Engineer: The target is a DinB family protein.

Target sequence: MGKHHRPTYQGVCFMTAIEALTFSLHLSQGILLGTLSDLNDGDLSSRPVSGSNRLCWQLGHLILSERFLLGETGCSYPELPEGFADQHANNPEITTSEAPLAWTVADYTRLLQETRETSIASLGQMNEADLDKPNTGRLAPKAPTYGNLFELAAQHFIMHSGQVSVIRRKLGKPVLF

Starting minibinder: MLSEEERERKRLEAFEKAMYNLEMAKKYLKRFSSGDGDYEDYKKFMRYLFKFHKNLAAYFMYR

Analyst: All structures and outcomes here are computed predictions, unverified by measurement.

Engineer: Is R11Q/H53I/M61L likely to hurt the interaction?

Analyst: Yes, it likely hurts badly. Binder H53 hydrogen-bonds to target E151 and lies against A154, Q155 and I158. Binder M61 touches target P144, while R11 has no steady partner. The candidate has no reliable placement. Isoleucine cannot make histidine's hydrogen bond, but the three substitutions aren't separated.

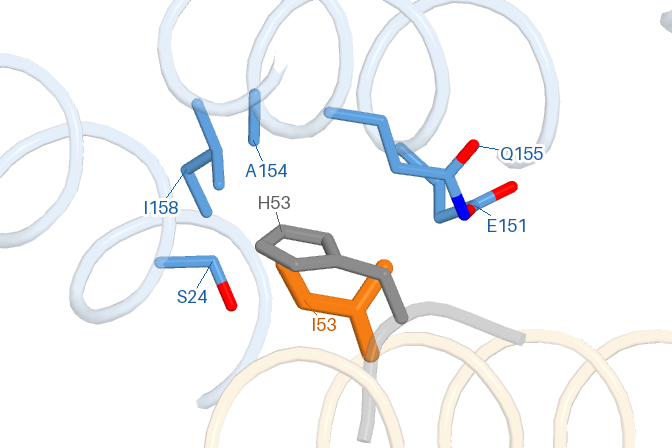
H53I near target E151, A154, Q155 and I158, with the old side chain gray, the new one orange and target residues blue. Only one of the repeated predictions is pictured each time, with dashes for its possible hydrogen bonds; the text goes by what most predictions agree on, which may be fewer bonds.

Engineer: I only have budget for improvements. Does L22F/L49E/A57E qualify?

Analyst: It doesn't; predicted binding goes down, and the binding mode becomes uncertain. Binder L22 meets target F23, and binder L49 meets target L27 and I158. Glutamate may suit that greasy patch poorly, and another at binder 57 could repel target E151.

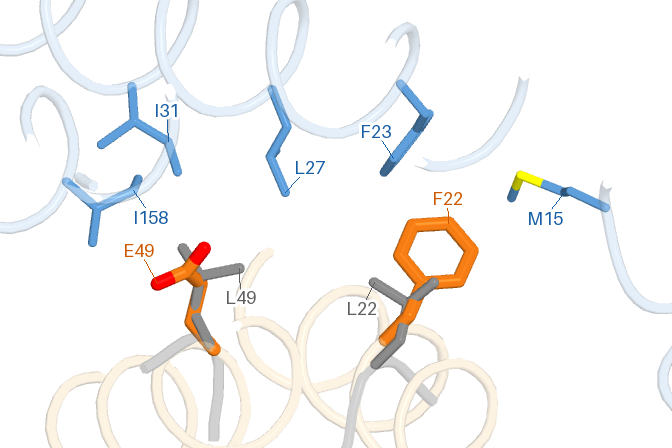
L22F and L49E near target F23, L27, I31 and I158.

Engineer: If we introduce Y42M, should the binder improve?

Analyst: No, expect no meaningful change. Methionine keeps tyrosine's contact with target F177 but loses V175. New contacts may compensate: binder F15 and E16 reach target F14, and binder M46 reaches target F177. The starting design remains the current lead.

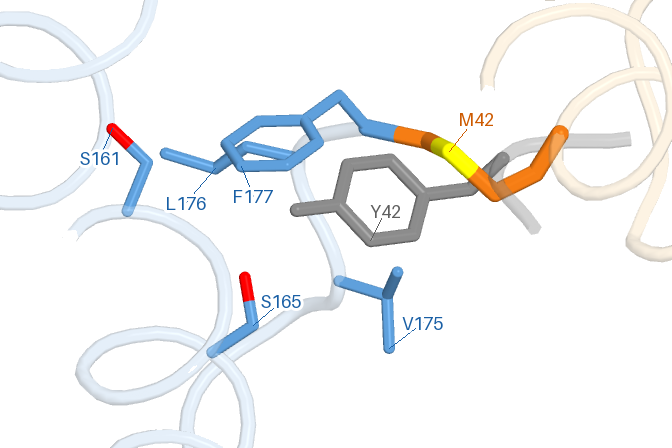
Y42M near target V175, L176 and F177.

Engineer: What's the likely effect of L22A/F32I/Y39E?

Analyst: Likely a gain in binding, so this becomes the current lead. In the binder's first helix, the smaller A22 still touches target F23, while I32 gives up target F177. Position 39, in the second helix, loses only glancing contacts. Binder F15 gains target F14 and binder M46 gains target I31 and F177, although binder Y42, F45 and L49 each lose a contact. The helices may settle differently, but no single substitution can take credit.

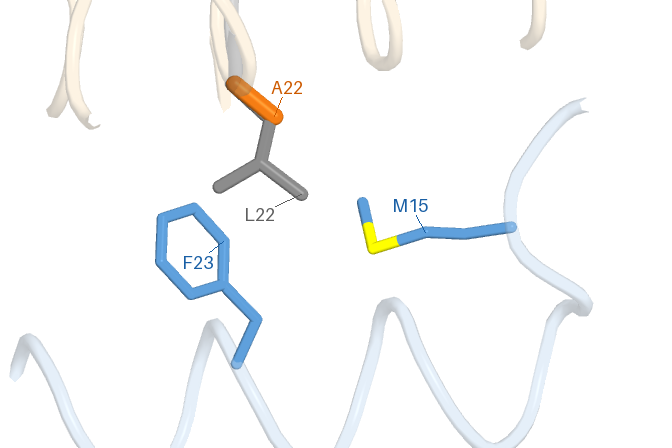
L22A near target M15 and F23, with the old binder laid onto the new pose.

Engineer: Rate M19Q as positive, negative or null for affinity.

Analyst: Positive, most likely, and it carries forward. Methionine rests on target F14 and M15. Glutamine keeps the M15 contact and hydrogen-bonds to its backbone, which may help hold this target loop. Binder F15 also shifts from target F14 to M15 and A20, and binder Y59 gains target A17.

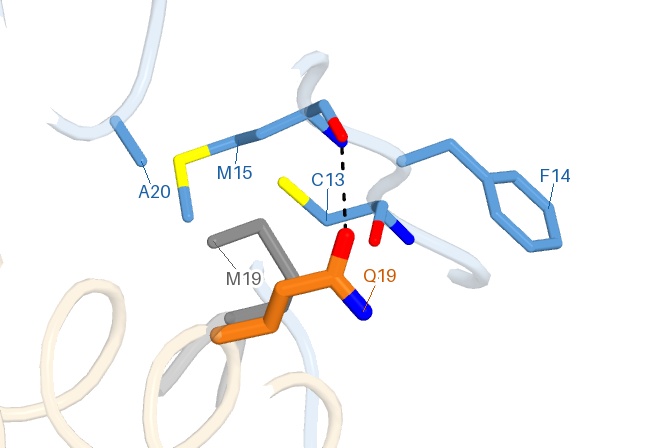
M19Q near target F14 and M15.

Engineer: Imagine the current lead with only Q19M/K30E/I32F changed. How does its affinity compare?

Analyst: Much lower, by prediction. Methionine returns to target F14 and M15 without the backbone hydrogen bond, and binder F15 leaves target M15 and A20. Binder positions 30 and 32 have no steady contacts before or after, so undoing the helpful glutamine is the leading suspect.

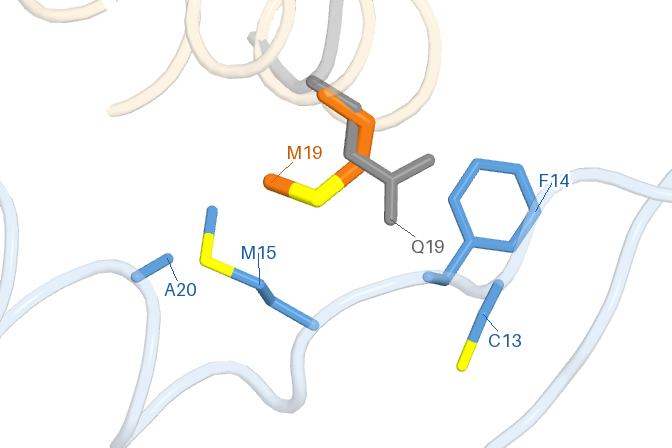
Q19M near target F14, M15 and A20.

Engineer: Is L49I likely to hurt?

Analyst: No, the interaction probably stays the same. Both isomers sit against L27 and I31 on a target helix. Binder H53 loses its hydrogen bond to target E151, while gains elsewhere include a backbone hydrogen bond from binder F60 to target N148. The current lead keeps leucine.

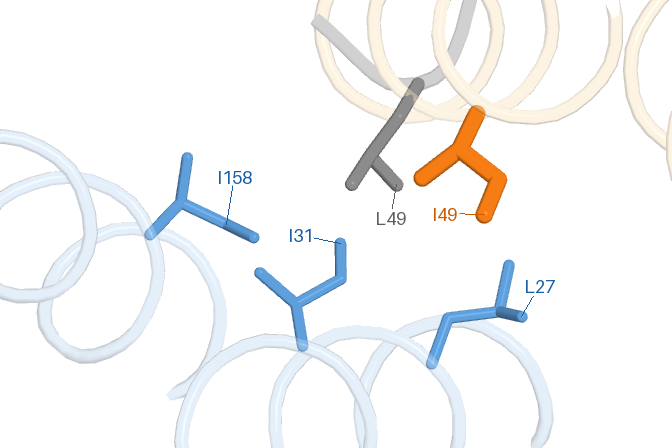
L49I near target L27, I31 and I158.

Engineer: Does Y20M/Y59R/R63Y earn a place in my budget?

Analyst: It doesn't; predicted binding falls sharply, leaving no dependable pose. Binder Y20 touches target P7, and binder Y59 touches target A17. The binder's terminal R63 forms salt bridges with target E128 and D132 and hydrogen-bonds to the E128 backbone. Tyrosine lacks the charge for those bridges, a plausible part of the loss.

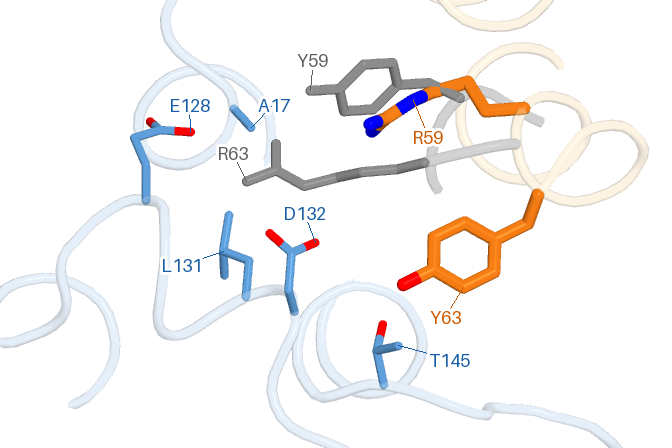
R63Y and Y59R near target A17, E128 and D132, with the candidate laid onto the earlier design's pose.

Engineer: Should we expect improvement from K26M/A57G?

Analyst: Yes, improvement is expected, and both join the current lead. Binder M26 keeps lysine's contact with target F23 and adds C13, perhaps because an uncharged chain suits that nonpolar surface. Binder G57 only grazes target E151 and Q155. Binder A22 gains target C13 and F14, though binder Q19 loses its hold on target M15. Either substitution could be responsible.

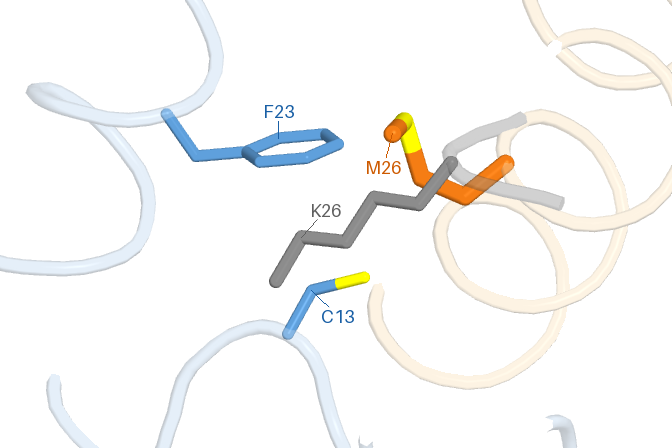
K26M near target C13 and F23.

Engineer: What's the likely effect of L49V/R63Y?

Analyst: Likely a large loss. Valine retains leucine's contacts with target L27 and I31. Tyrosine still touches target D132 but forfeits both salt bridges and the backbone hydrogen bond, which points toward the missing arginine. Binder A22 and M26 also lose target C13.

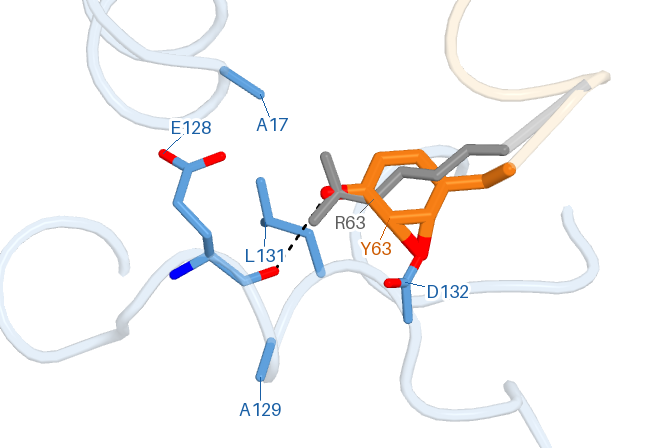
R63Y near target E128 and D132.

Engineer: Is F15V/Y42F/L49E positive, negative or null for affinity?

Analyst: Strongly negative, most likely, with no trustworthy placement. Binder F15 spans target F14, M15, T16, A17 and A20, probably too much surface for valine. Binder Y42, beside target L176, loses its hydroxyl, and glutamate again brings charge toward target L27 and I31. Their separate costs are unknown.

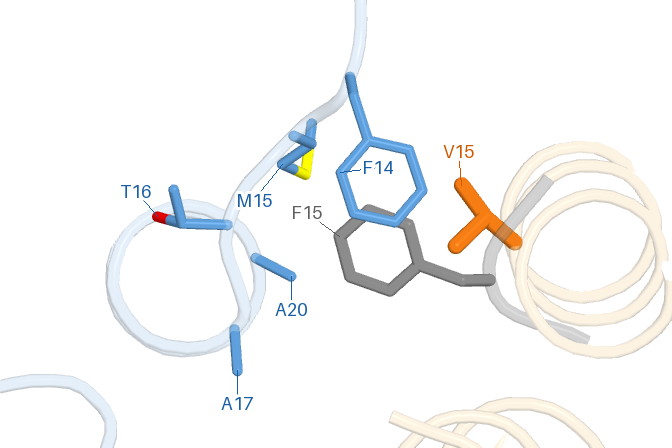
F15V near target F14, M15, T16, A17 and A20.

Engineer: Suppose a candidate differs from the current lead only by S3T. How does it compare?

Analyst: Predicted affinity is roughly unchanged, so serine stays. Neither side chain in this binder loop steadily touches the target. Binder Y42 loses target L176 at no evident cost.

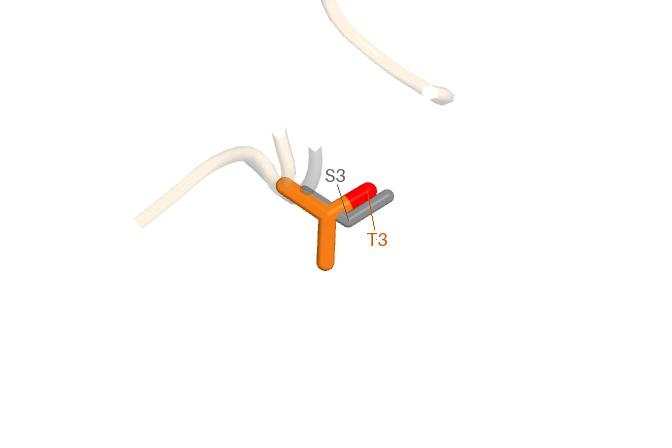
S3T, with no target residue close enough to draw.

Engineer: Would A18V/E23Q/Y59N hurt the interaction?

Analyst: Yes, likely severely. Binder A18 brushes target F14, binder E23 meets target P7, and binder Y59 covers target A17. Valine might crowd the target loop, and asparagine offers less packing surface than tyrosine, but without a reliable pose the cause stays open.

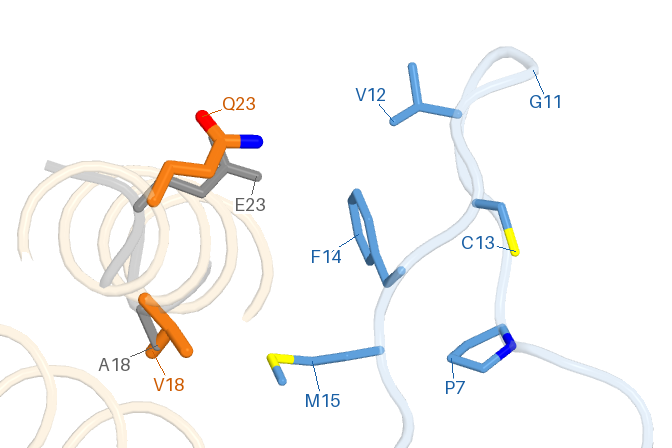
E23Q and A18V near target P7, C13 and F14.

Engineer: Does K30E/M61W qualify as an improvement worth funding?

Analyst: It doesn't; predicted binding is flat, and neither is kept. Binder position 30 loses a faint contact with target Q10. At binder 61, methionine skims target P144 and N148, and tryptophan skims only N148. Both positions appear peripheral.

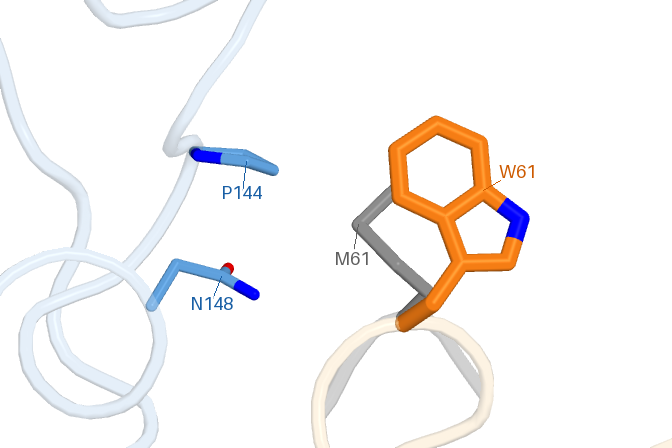
M61W near target P144 and N148.

Engineer: If we introduce I32T/Y59I/F60D, should binding improve?

Analyst: No, expect a steep decline, with no convincing pose. Binder F60 nestles among target A17, L21, L131, G147 and N148. Aspartate puts a short, charged group at that largely nonpolar site, a probable penalty. Binder Y59's ring also disappears from beside target A17, while binder I32 has no steady contact to lose.

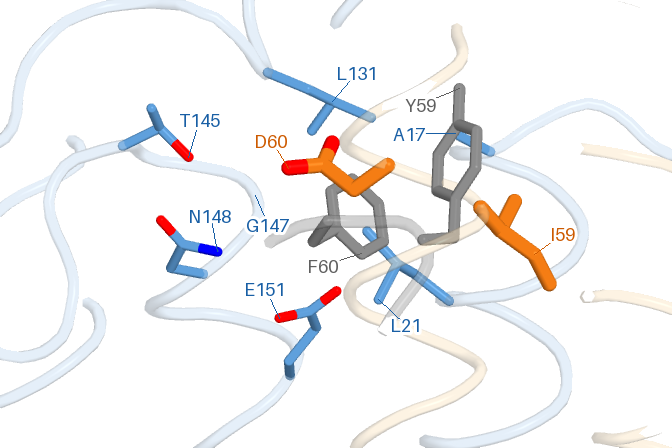
F60D and Y59I near target A17, L21, L131 and G147.

Engineer: What is G57S/M61R likely to do?

Analyst: Likely nothing much, so the current lead stands. Binder S57 gains a hydrogen bond to target Q155 as the backbone of binder H53 loses one, possibly an even trade. Binder R61 hardly reaches target N148.

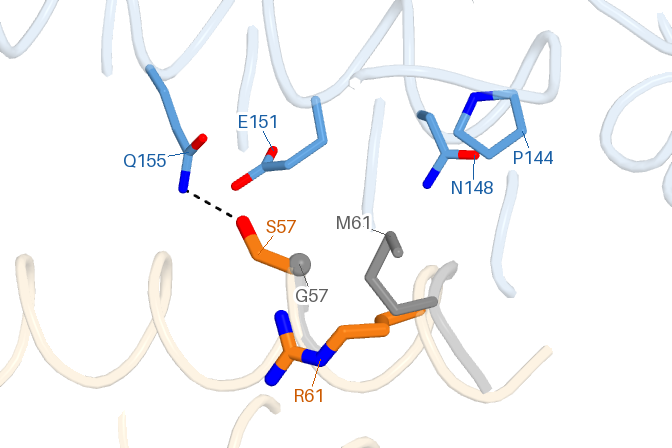
G57S and M61R near target P144, N148, E151 and Q155.

Engineer: Rate L12A/L29K/L49A for affinity.

Analyst: Positive, most likely, and all three are kept. Binder position 12 has no steady contact either way, and K29 loses a marginal one with target L27. Binder A49 keeps target L27 but releases I31. Binder F52 and H53 now reach target L27, suggesting that alanine makes room for them, though it isn't tested alone. The gain comes despite binder H53 losing its hydrogen bond to target E151.

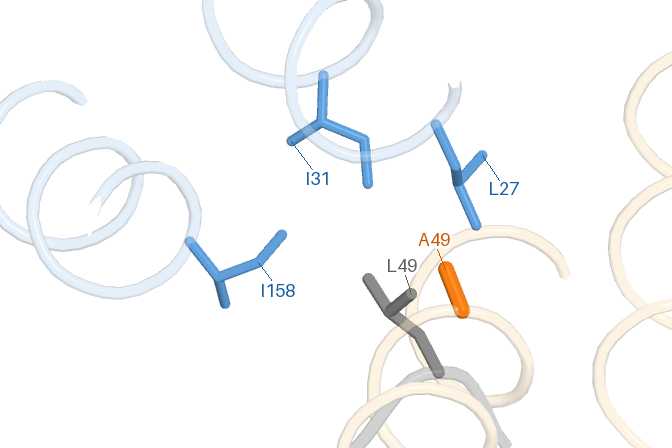
L49A near target L27, I31 and I158.

Engineer: Which design is best overall?

Analyst: That candidate, which carries L12A/M19Q/L22A/K26M/L29K/F32I/Y39E/L49A/A57G. It is predicted to bind far better than the start, with a confidently modelled interface.

Its sequence: MLSEEERERKRAEAFEKAQYNAEMAMKYKKRISSGDGDEEDYKKFMRYAFKFHKNLGAYFMYR

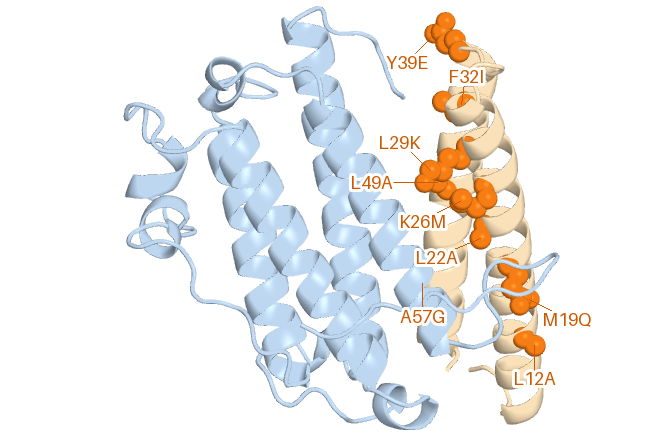
The final complex, with the target pale blue, the binder pale orange and side chains that differ from the start as orange spheres.

Engineer: What does this target want from a binder?

Analyst: On the binder's first helix, the predictions favor an aromatic F15 across target residues 14 to 16 and A20, a Q19 amide that can hydrogen-bond to the target loop's backbone, and small A22 with nonpolar M26 against target F23.

On the second helix, they favor hydrophobic F45, M46, F50 and F52 over target F23, L27, I31, I158 and F177, around a small nonpolar residue at binder 49. Binder H53 supplies polar contacts to target S24 and Q155. Binder L56, Y59 and F60 cover the target patch around A17, L21 and L131, and positive R63 pairs with target E128 and D132.

Binder positions 3, 30 and 61 appear tolerant. The predictions argue against acids at binder 49 or 60 and against replacing F15, Q19, H53, Y59 or R63, though those warnings come from candidates with several substitutions at once.